The target was an L7Ae/L30e/S12e/Gadd45 family ribosomal protein from Pumilibacter.

Target sequence: MRRDKAETLIGFAVKAAKTVFGADTLERAKTRYYVIIVCKTASGNTLKKITEIAAQKKTPVIVAENELQYTVGRKNCKVIAITDRQMSEAIMDNLGENYHLINSEVM

Starting nanobody (both chains numbered sequentially): QVQLVESGGGSAQPGGSLRLSCAVSGSVPFVVRMGWFRQAPGKQRELVARIATSDGITNYADSVKGRFTISRDNGWNTVYLQSNSLKPEDSAVYYCNVLARRSPSGPFQDYWGQGTQVTVSS

All structures and binding effects described here came from computation, and none was measured.

## Variant 1: R33->I

R33->I, in CDR1, left the binder likely much looser than the incumbent, the starting design. R33 had formed a salt bridge with target E65 and rested against H100, despite the nearby positive charge of K40. The variant could not be placed reliably on the target. A purely hydrophobic side chain may be a poor neighbour for those two charged residues.

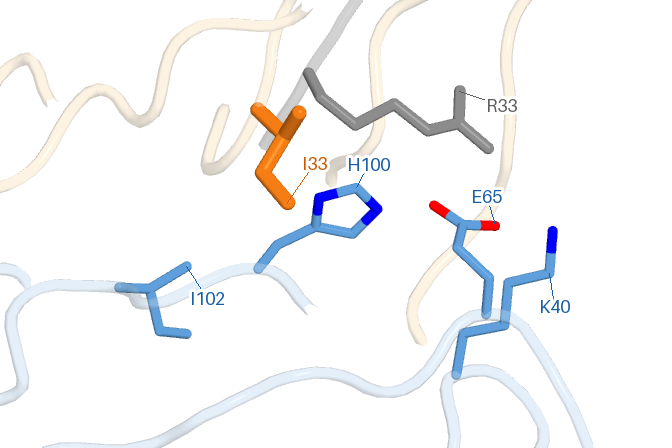
R33->I near target K40, E65 and H100, with the old side chain gray, the new one orange and the target blue. Dashes in these pictures mark polar contacts in a single prediction; a bond that most other predictions lack is treated as absent in the text.

## Variant 2: R50->Y, R101->Y, P104->E

With R50->Y in CDR2 and R101->Y and P104->E in CDR3, affinity was estimated to be far below the incumbent's. Y50 hydrogen-bonded to target H100 and the backbone of G96 and E97, but gave up arginine's salt bridge with E65. Y101 settled against target L47, while E104 found no lasting partner. The lost charge pair may have mattered, though the three mutations were not separated.

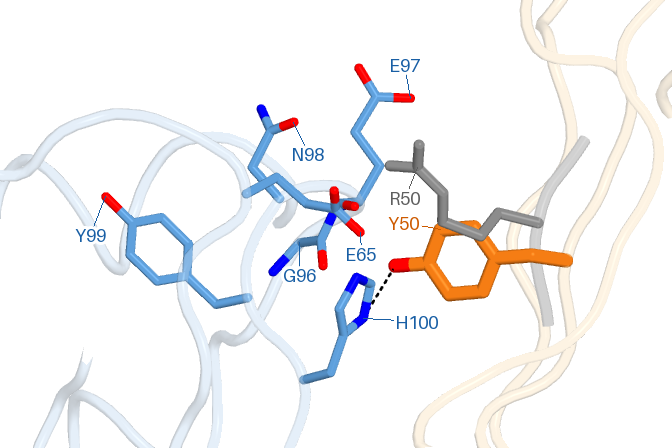
R50->Y beside target E65, G96, E97 and H100.

## Variant 3: N59->L, S105->L, F108->L

When N59->L in CDR2 was combined with S105->L and F108->L in CDR3, predicted binding got much worse. N59 had hydrogen-bonded to the backbone of target E97, which a leucine side chain cannot do, and S105 had only grazed G44. F108 had lain against target K40, L47, V63 and I102, a largely nonpolar patch that leucine might fill less well. No dependable pose emerged to distinguish these effects.

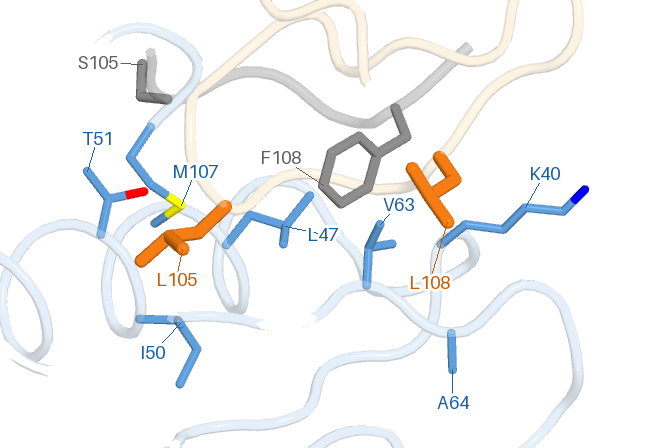
F108->L and S105->L, laid onto the incumbent's pose near target K40, L47 and V63.

## Variant 4: V32->N, R33->L, N59->Q

Applying V32->N and R33->L in CDR1 and N59->Q in CDR2 sent expected binding sharply down. The variant's placement was uncertain. It put a polar group where V32 had touched target H100, lengthened the amide next to target E97, and, like variant 1, placed a hydrophobic residue at 33. Any of these could have contributed.

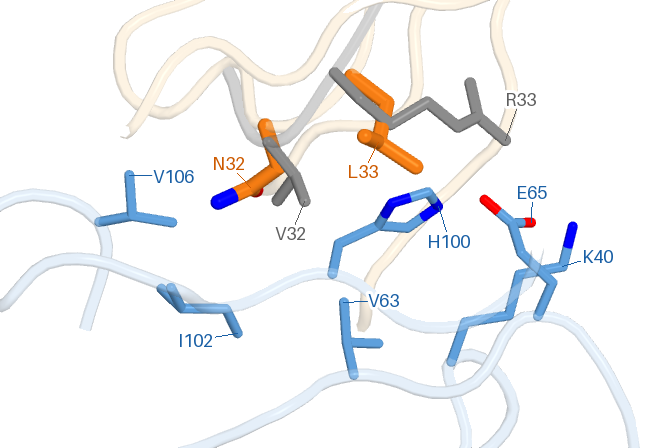
R33->L and V32->N, overlaid on the incumbent's pose near target K40, E65 and H100.

## Variant 5: F30->I, G106->D, F108->L

F30->I in CDR1, with G106->D and F108->L in CDR3, gave a binder predicted to be far looser than the incumbent. F30 had leaned on the target's helical E105 and V106, and binder G106 had brushed target L47. Removing two aromatic rings and adding a charge near a leucine plausibly weakened nonpolar packing, but there was no reliable pose to check.

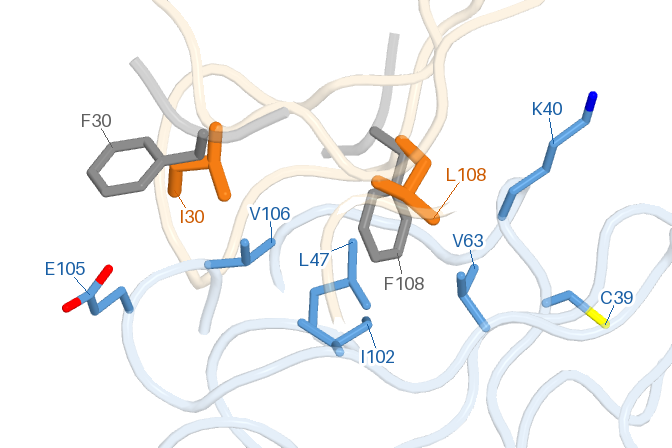
F30->I and F108->L, placed on the incumbent's pose near target L47, V63, E105 and V106.

## Variant 6: S54->E, S105->D, F108->L

The affinity of the variant carrying S54->E in CDR2 and S105->D and F108->L in CDR3 was estimated to be much lower than the incumbent's. S54 had hydrogen-bonded to the backbone of target L101 and touched N103. The new complex was too uncertain to interpret. F108->L, shared with variants 3 and 5, was a suspect but was never tested alone.

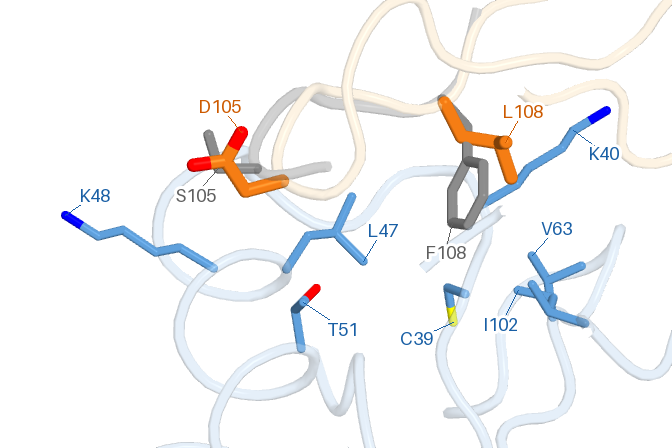
F108->L and S105->D, laid onto the incumbent's pose near target K40, L47 and K48.

## Variant 7: F108->Y

With F108->Y alone, in CDR3, modelled binding got much worse. Tyrosine added just a hydroxyl to the ring lying against target K40, L47, V63 and I102, yet no convincing pose remained. This suggested a snug, nonpolar site with little room or no partner for a polar tip.

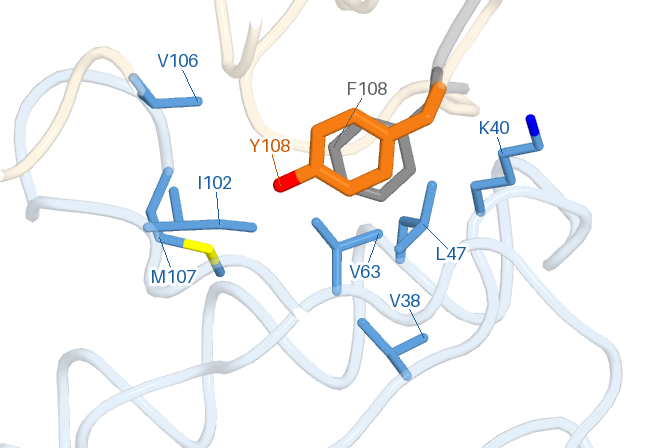
F108->Y, overlaid on the incumbent's pose among target K40, L47, V63 and I102.

## Variant 8: S54->A

Applying S54->A in CDR2 raised predicted binding. Serine's hydrogen bond to the backbone of target L101 disappeared, while alanine kept the contact with N103 and added one with I102. A small nonpolar group apparently suited this spot better than a hydroxyl, which must shed water to bind. This variant became the incumbent.

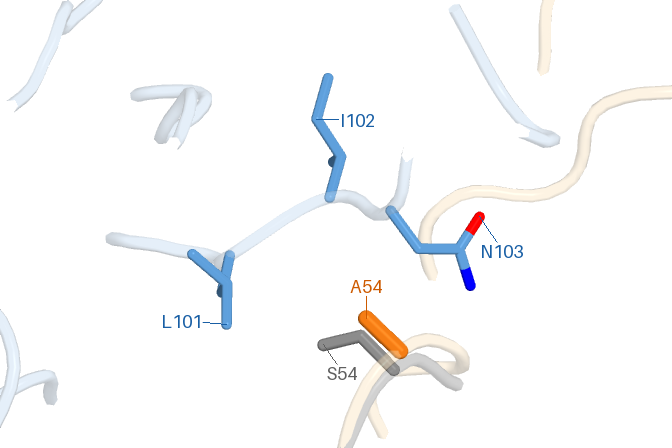
S54->A beside target L101, I102 and N103.

## Variant 9: F30->Y, N59->T, F108->K

F30->Y in CDR1, N59->T in CDR2 and F108->K in CDR3 left the binder likely much looser than the incumbent. N59 had been lying against target G96 and E97, and F30 near the target's C-terminus. No trustworthy pose was found. Lysine at 108 would bring a positive charge to a nonpolar patch beside target K40, a plausible but unisolated cause.

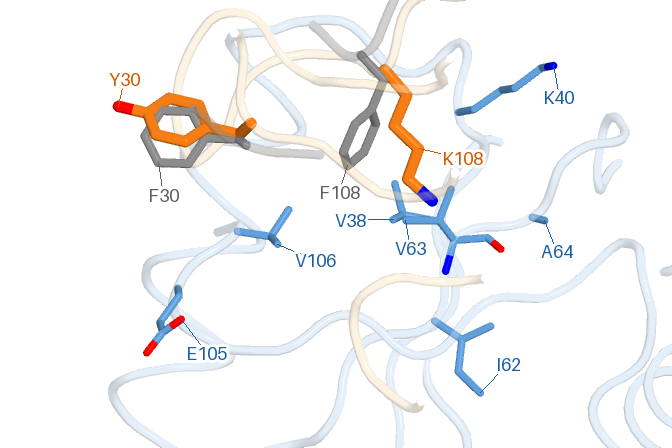
F30->Y and F108->K, placed on the incumbent's pose near target K40, V63 and V106.

## Variant 10: A52->S, F108->A, D110->E

For A52->S in CDR2 with F108->A and D110->E in CDR3, estimated affinity was far below the incumbent's. A52 had only skimmed target H100, whereas D110 had formed a salt bridge with K40. Glutamate kept the charge with a longer reach, and alanine at 108 probably left a gap. With the pose unresolved, both effects remained conjecture.

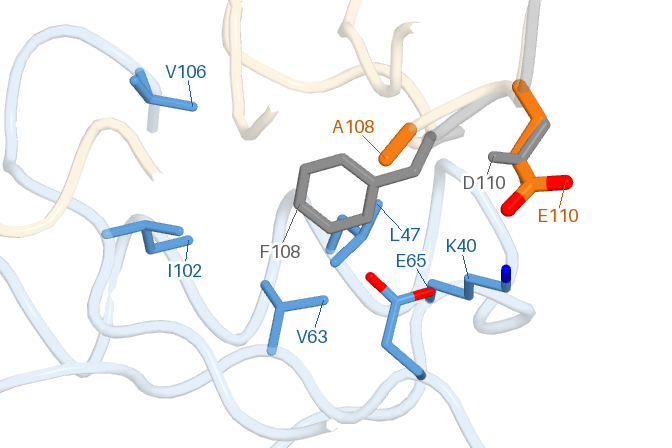
F108->A and D110->E, laid onto the incumbent's pose near target K40, L47 and V63.

## Variant 11: A52->N, D55->N, S105->D

With A52->N and D55->N in CDR2 and S105->D in CDR3, predicted binding got better. N52 gained a hydrogen bond to the backbone of target L101, a strand residue, while N55 touched L101 as lightly as D55 had. D105 lay loosely by the target helix at G44, N45 and K48.

The new hydrogen bond, one less charge beside a leucine, or attraction to K48 could each have helped. All three mutations were carried forward in the new incumbent.

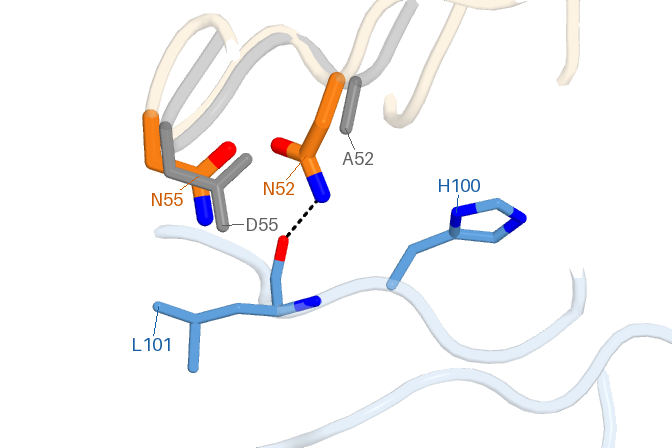
A52->N and D55->N beside target H100 and L101.

## Variant 12: F30->S, R33->T, I57->L

Applying F30->S and R33->T in CDR1 and I57->L in CDR2 left expected binding about flat. S30 stayed against target V106 and hydrogen-bonded to its backbone. T33 kept the contact with target H100, losing both the E65 salt bridge and the like-charge encounter with K40. L57 reached target L95, where I57 had had no steady partner.

Neither F30 nor R33 was therefore indispensable in this setting, although gains may have masked losses. The incumbent was kept.

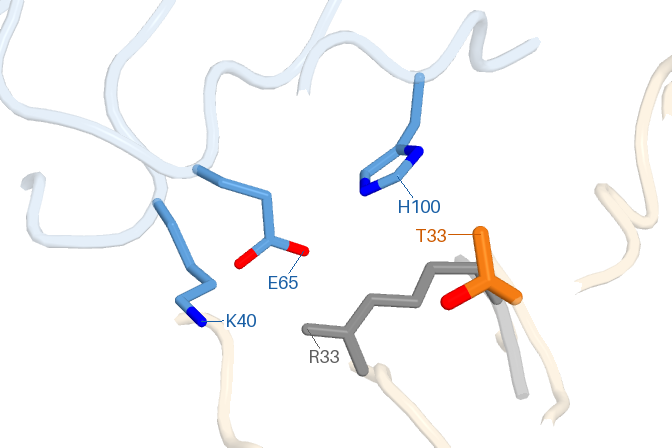
R33->T near target K40, E65 and H100.

## Variant 13: A54->Q, N55->M, R101->L

A54->Q and N55->M in CDR2, with R101->L in CDR3, made the binder likely looser than the incumbent. Q54 still touched target I102 and M55 pressed against target L101, but binder N52 lost its hydrogen bond to that residue's backbone. The bulkier side chains may have shifted CDR2. In CDR3, the new leucine only grazed target L47, against which arginine had been resting.

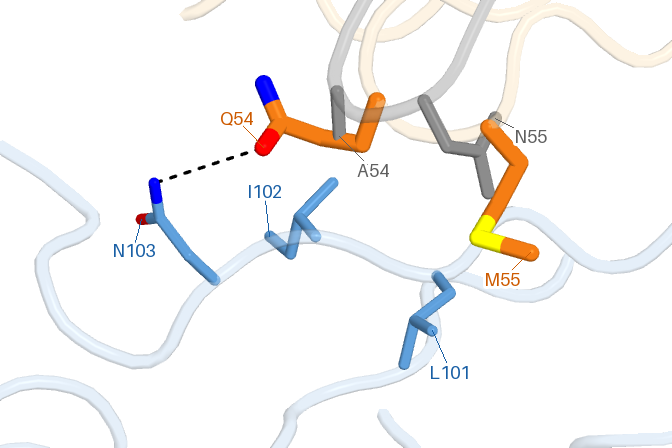
A54->Q and N55->M beside target L101, I102 and N103.

## Variant 14: R101->V

The affinity of the CDR3 variant R101->V was estimated to be lower than the incumbent's. Valine kept the contact with target L47. Elsewhere, binder L99, D105 and F108 gained contacts with target V63, K48 and V38, respectively, while binder V32 lost target H100. These shifts did not clearly explain the decline, but arginine's length or charge may have helped hold the loop in position.

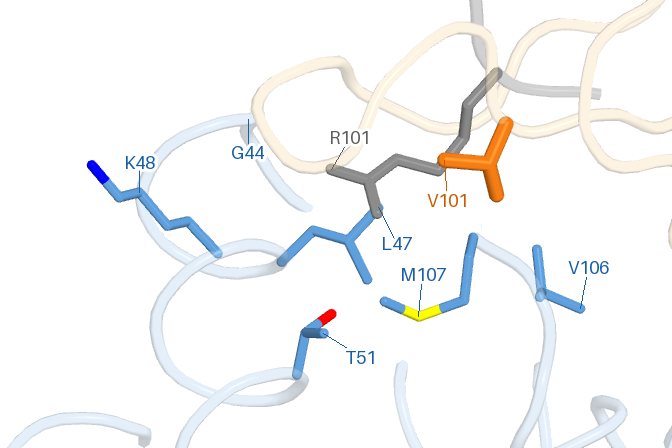
R101->V near target L47, T51, V106 and M107.

## Variant 15: V32->W

With V32->W in CDR1, computed binding got much worse. Valine had fitted against target H100 and I102, and the tryptophan variant had no well-defined position on the target. The large indole was probably too bulky for that space.

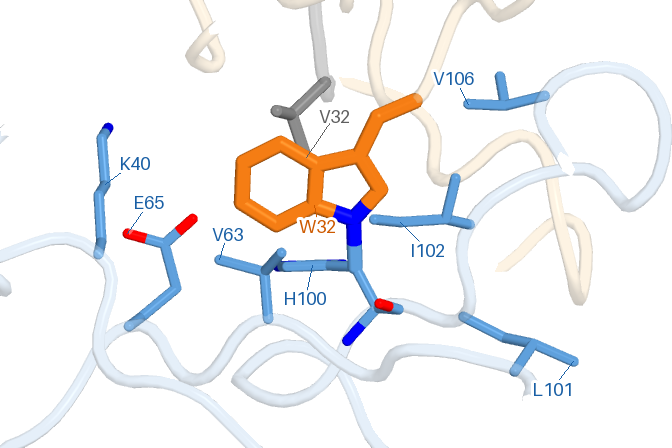
V32->W, overlaid on the incumbent's pose near target H100 and I102.

## Variant 16: R50->Y

Applying R50->Y alone, in CDR2, lowered predicted binding. Tyrosine lay against target E65, E97 and H100 and hydrogen-bonded to E65, but arginine's salt bridge with E65 and its bond to the E97 backbone were gone. Binder N59 picked up a bond to that backbone. Neutral contacts apparently could not replace a positive charge in this acidic region.

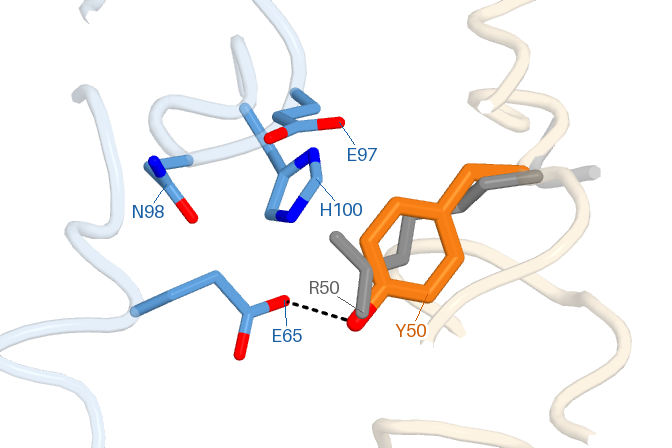
R50->Y beside target E65, E97 and H100.

## Variant 17: V32->L, R50->K, F108->W

V32->L in CDR1, R50->K in CDR2 and F108->W in CDR3 gave a binder modelled as far looser than the incumbent. No credible pose was obtained. Larger residues at 32 and 108 may have crowded the target around I102 and V63. Lysine kept the charge that had paired with target E65 but offered fewer hydrogen-bonding options than arginine, and its own effect was unknown.

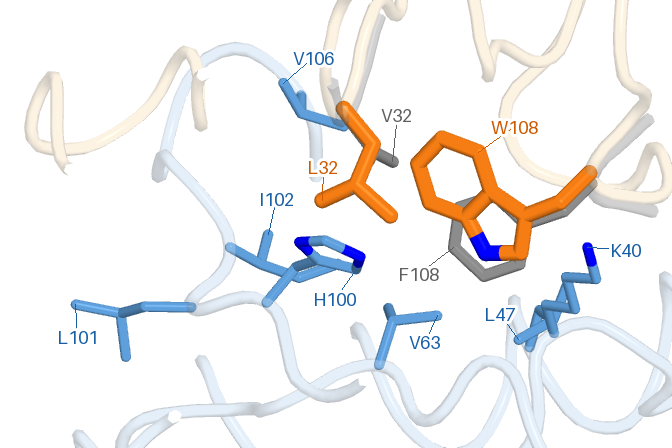
F108->W and V32->L, placed on the incumbent's pose near target L47, V63, H100 and I102.

## Variant 18: R50->Y, A54->V, N59->H

With R50->Y, A54->V and N59->H, all in CDR2, estimated affinity was much lower than the incumbent's. Y50 hydrogen-bonded to target G96, E97 and H100, V54 added contact with N103, and H59 added contact with G96. As in variants 2 and 16, however, the salt bridge from position 50 to target E65 was missing. The drop exceeded that for R50->Y alone, suggesting a further cost that the contacts did not reveal.

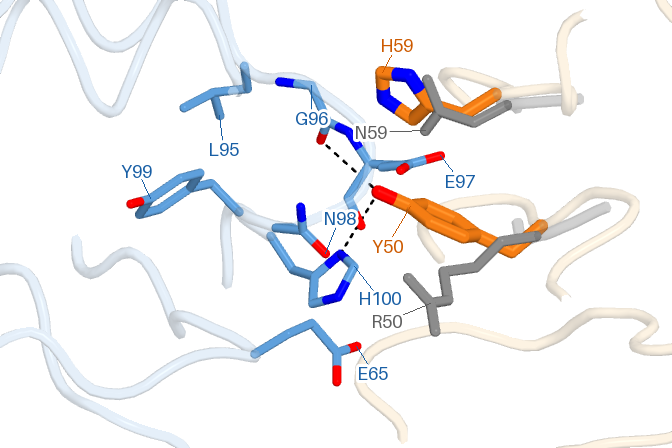
R50->Y and N59->H near target E65, G96, E97 and H100.

## Variant 19: L99->R

With L99->R in CDR3, predicted binding got much worse. Leucine had rested against target K40, and the variant could not be positioned with any certainty. Arginine would set a positive charge beside that lysine, so repulsion or crowding was a likely cause.

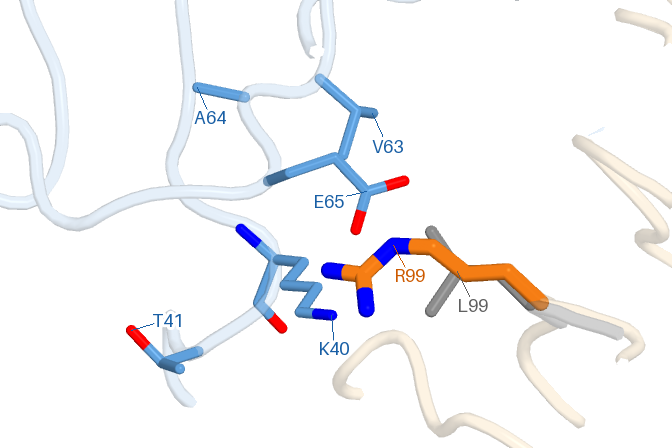
L99->R, laid onto the incumbent's pose near target K40, V63 and E65.

## Best design and the target's preferences

The best design was variant 11, which carried A52->N, S54->A, D55->N and S105->D. It had a confidently modelled interface and was predicted to bind better than the starting nanobody.

Final sequence: QVQLVESGGGSAQPGGSLRLSCAVSGSVPFVVRMGWFRQAPGKQRELVARINTANGITNYADSVKGRFTISRDNGWNTVYLQSNSLKPEDSAVYYCNVLARRSPDGPFQDYWGQGTQVTVSS

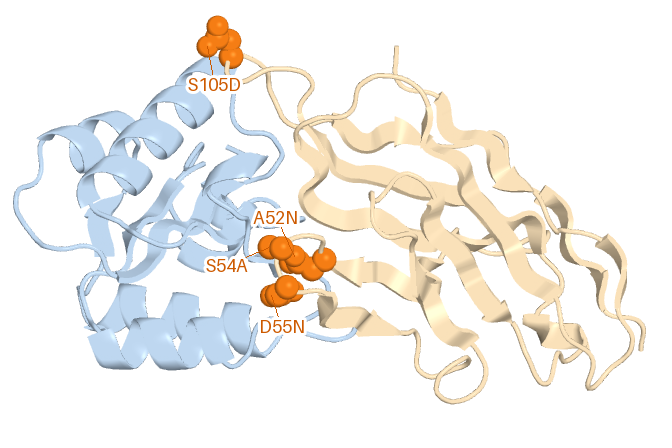
The whole final complex, with the target pale blue, the binder pale orange and side chains that differ from the start as orange spheres.

In CDR3, the predictions favored phenylalanine at 108 against target K40, L47 and V63, leucine at 99 against K40, and arginine at 101 against target L47. D110 supplied a salt bridge to target K40, though its importance was not tested alone.

In CDR2, they favored arginine at 50, pairing with target E65 and bonding to the E97 backbone, and a small alanine at 54 against I102. N52, bonded to the backbone of target L101, was favored as part of a set with N55 and D105. In CDR1, a compact valine at 32 suited target H100 and I102, while positions 30 and 33 tolerated serine and threonine when I57->L accompanied them.

The predictions argued against a polar tip at 108, positive charge at 99, a bulky ring at 32, isoleucine at 33, valine at 101 and tyrosine in place of R50. Extra contacts alone were no guide to better predicted binding.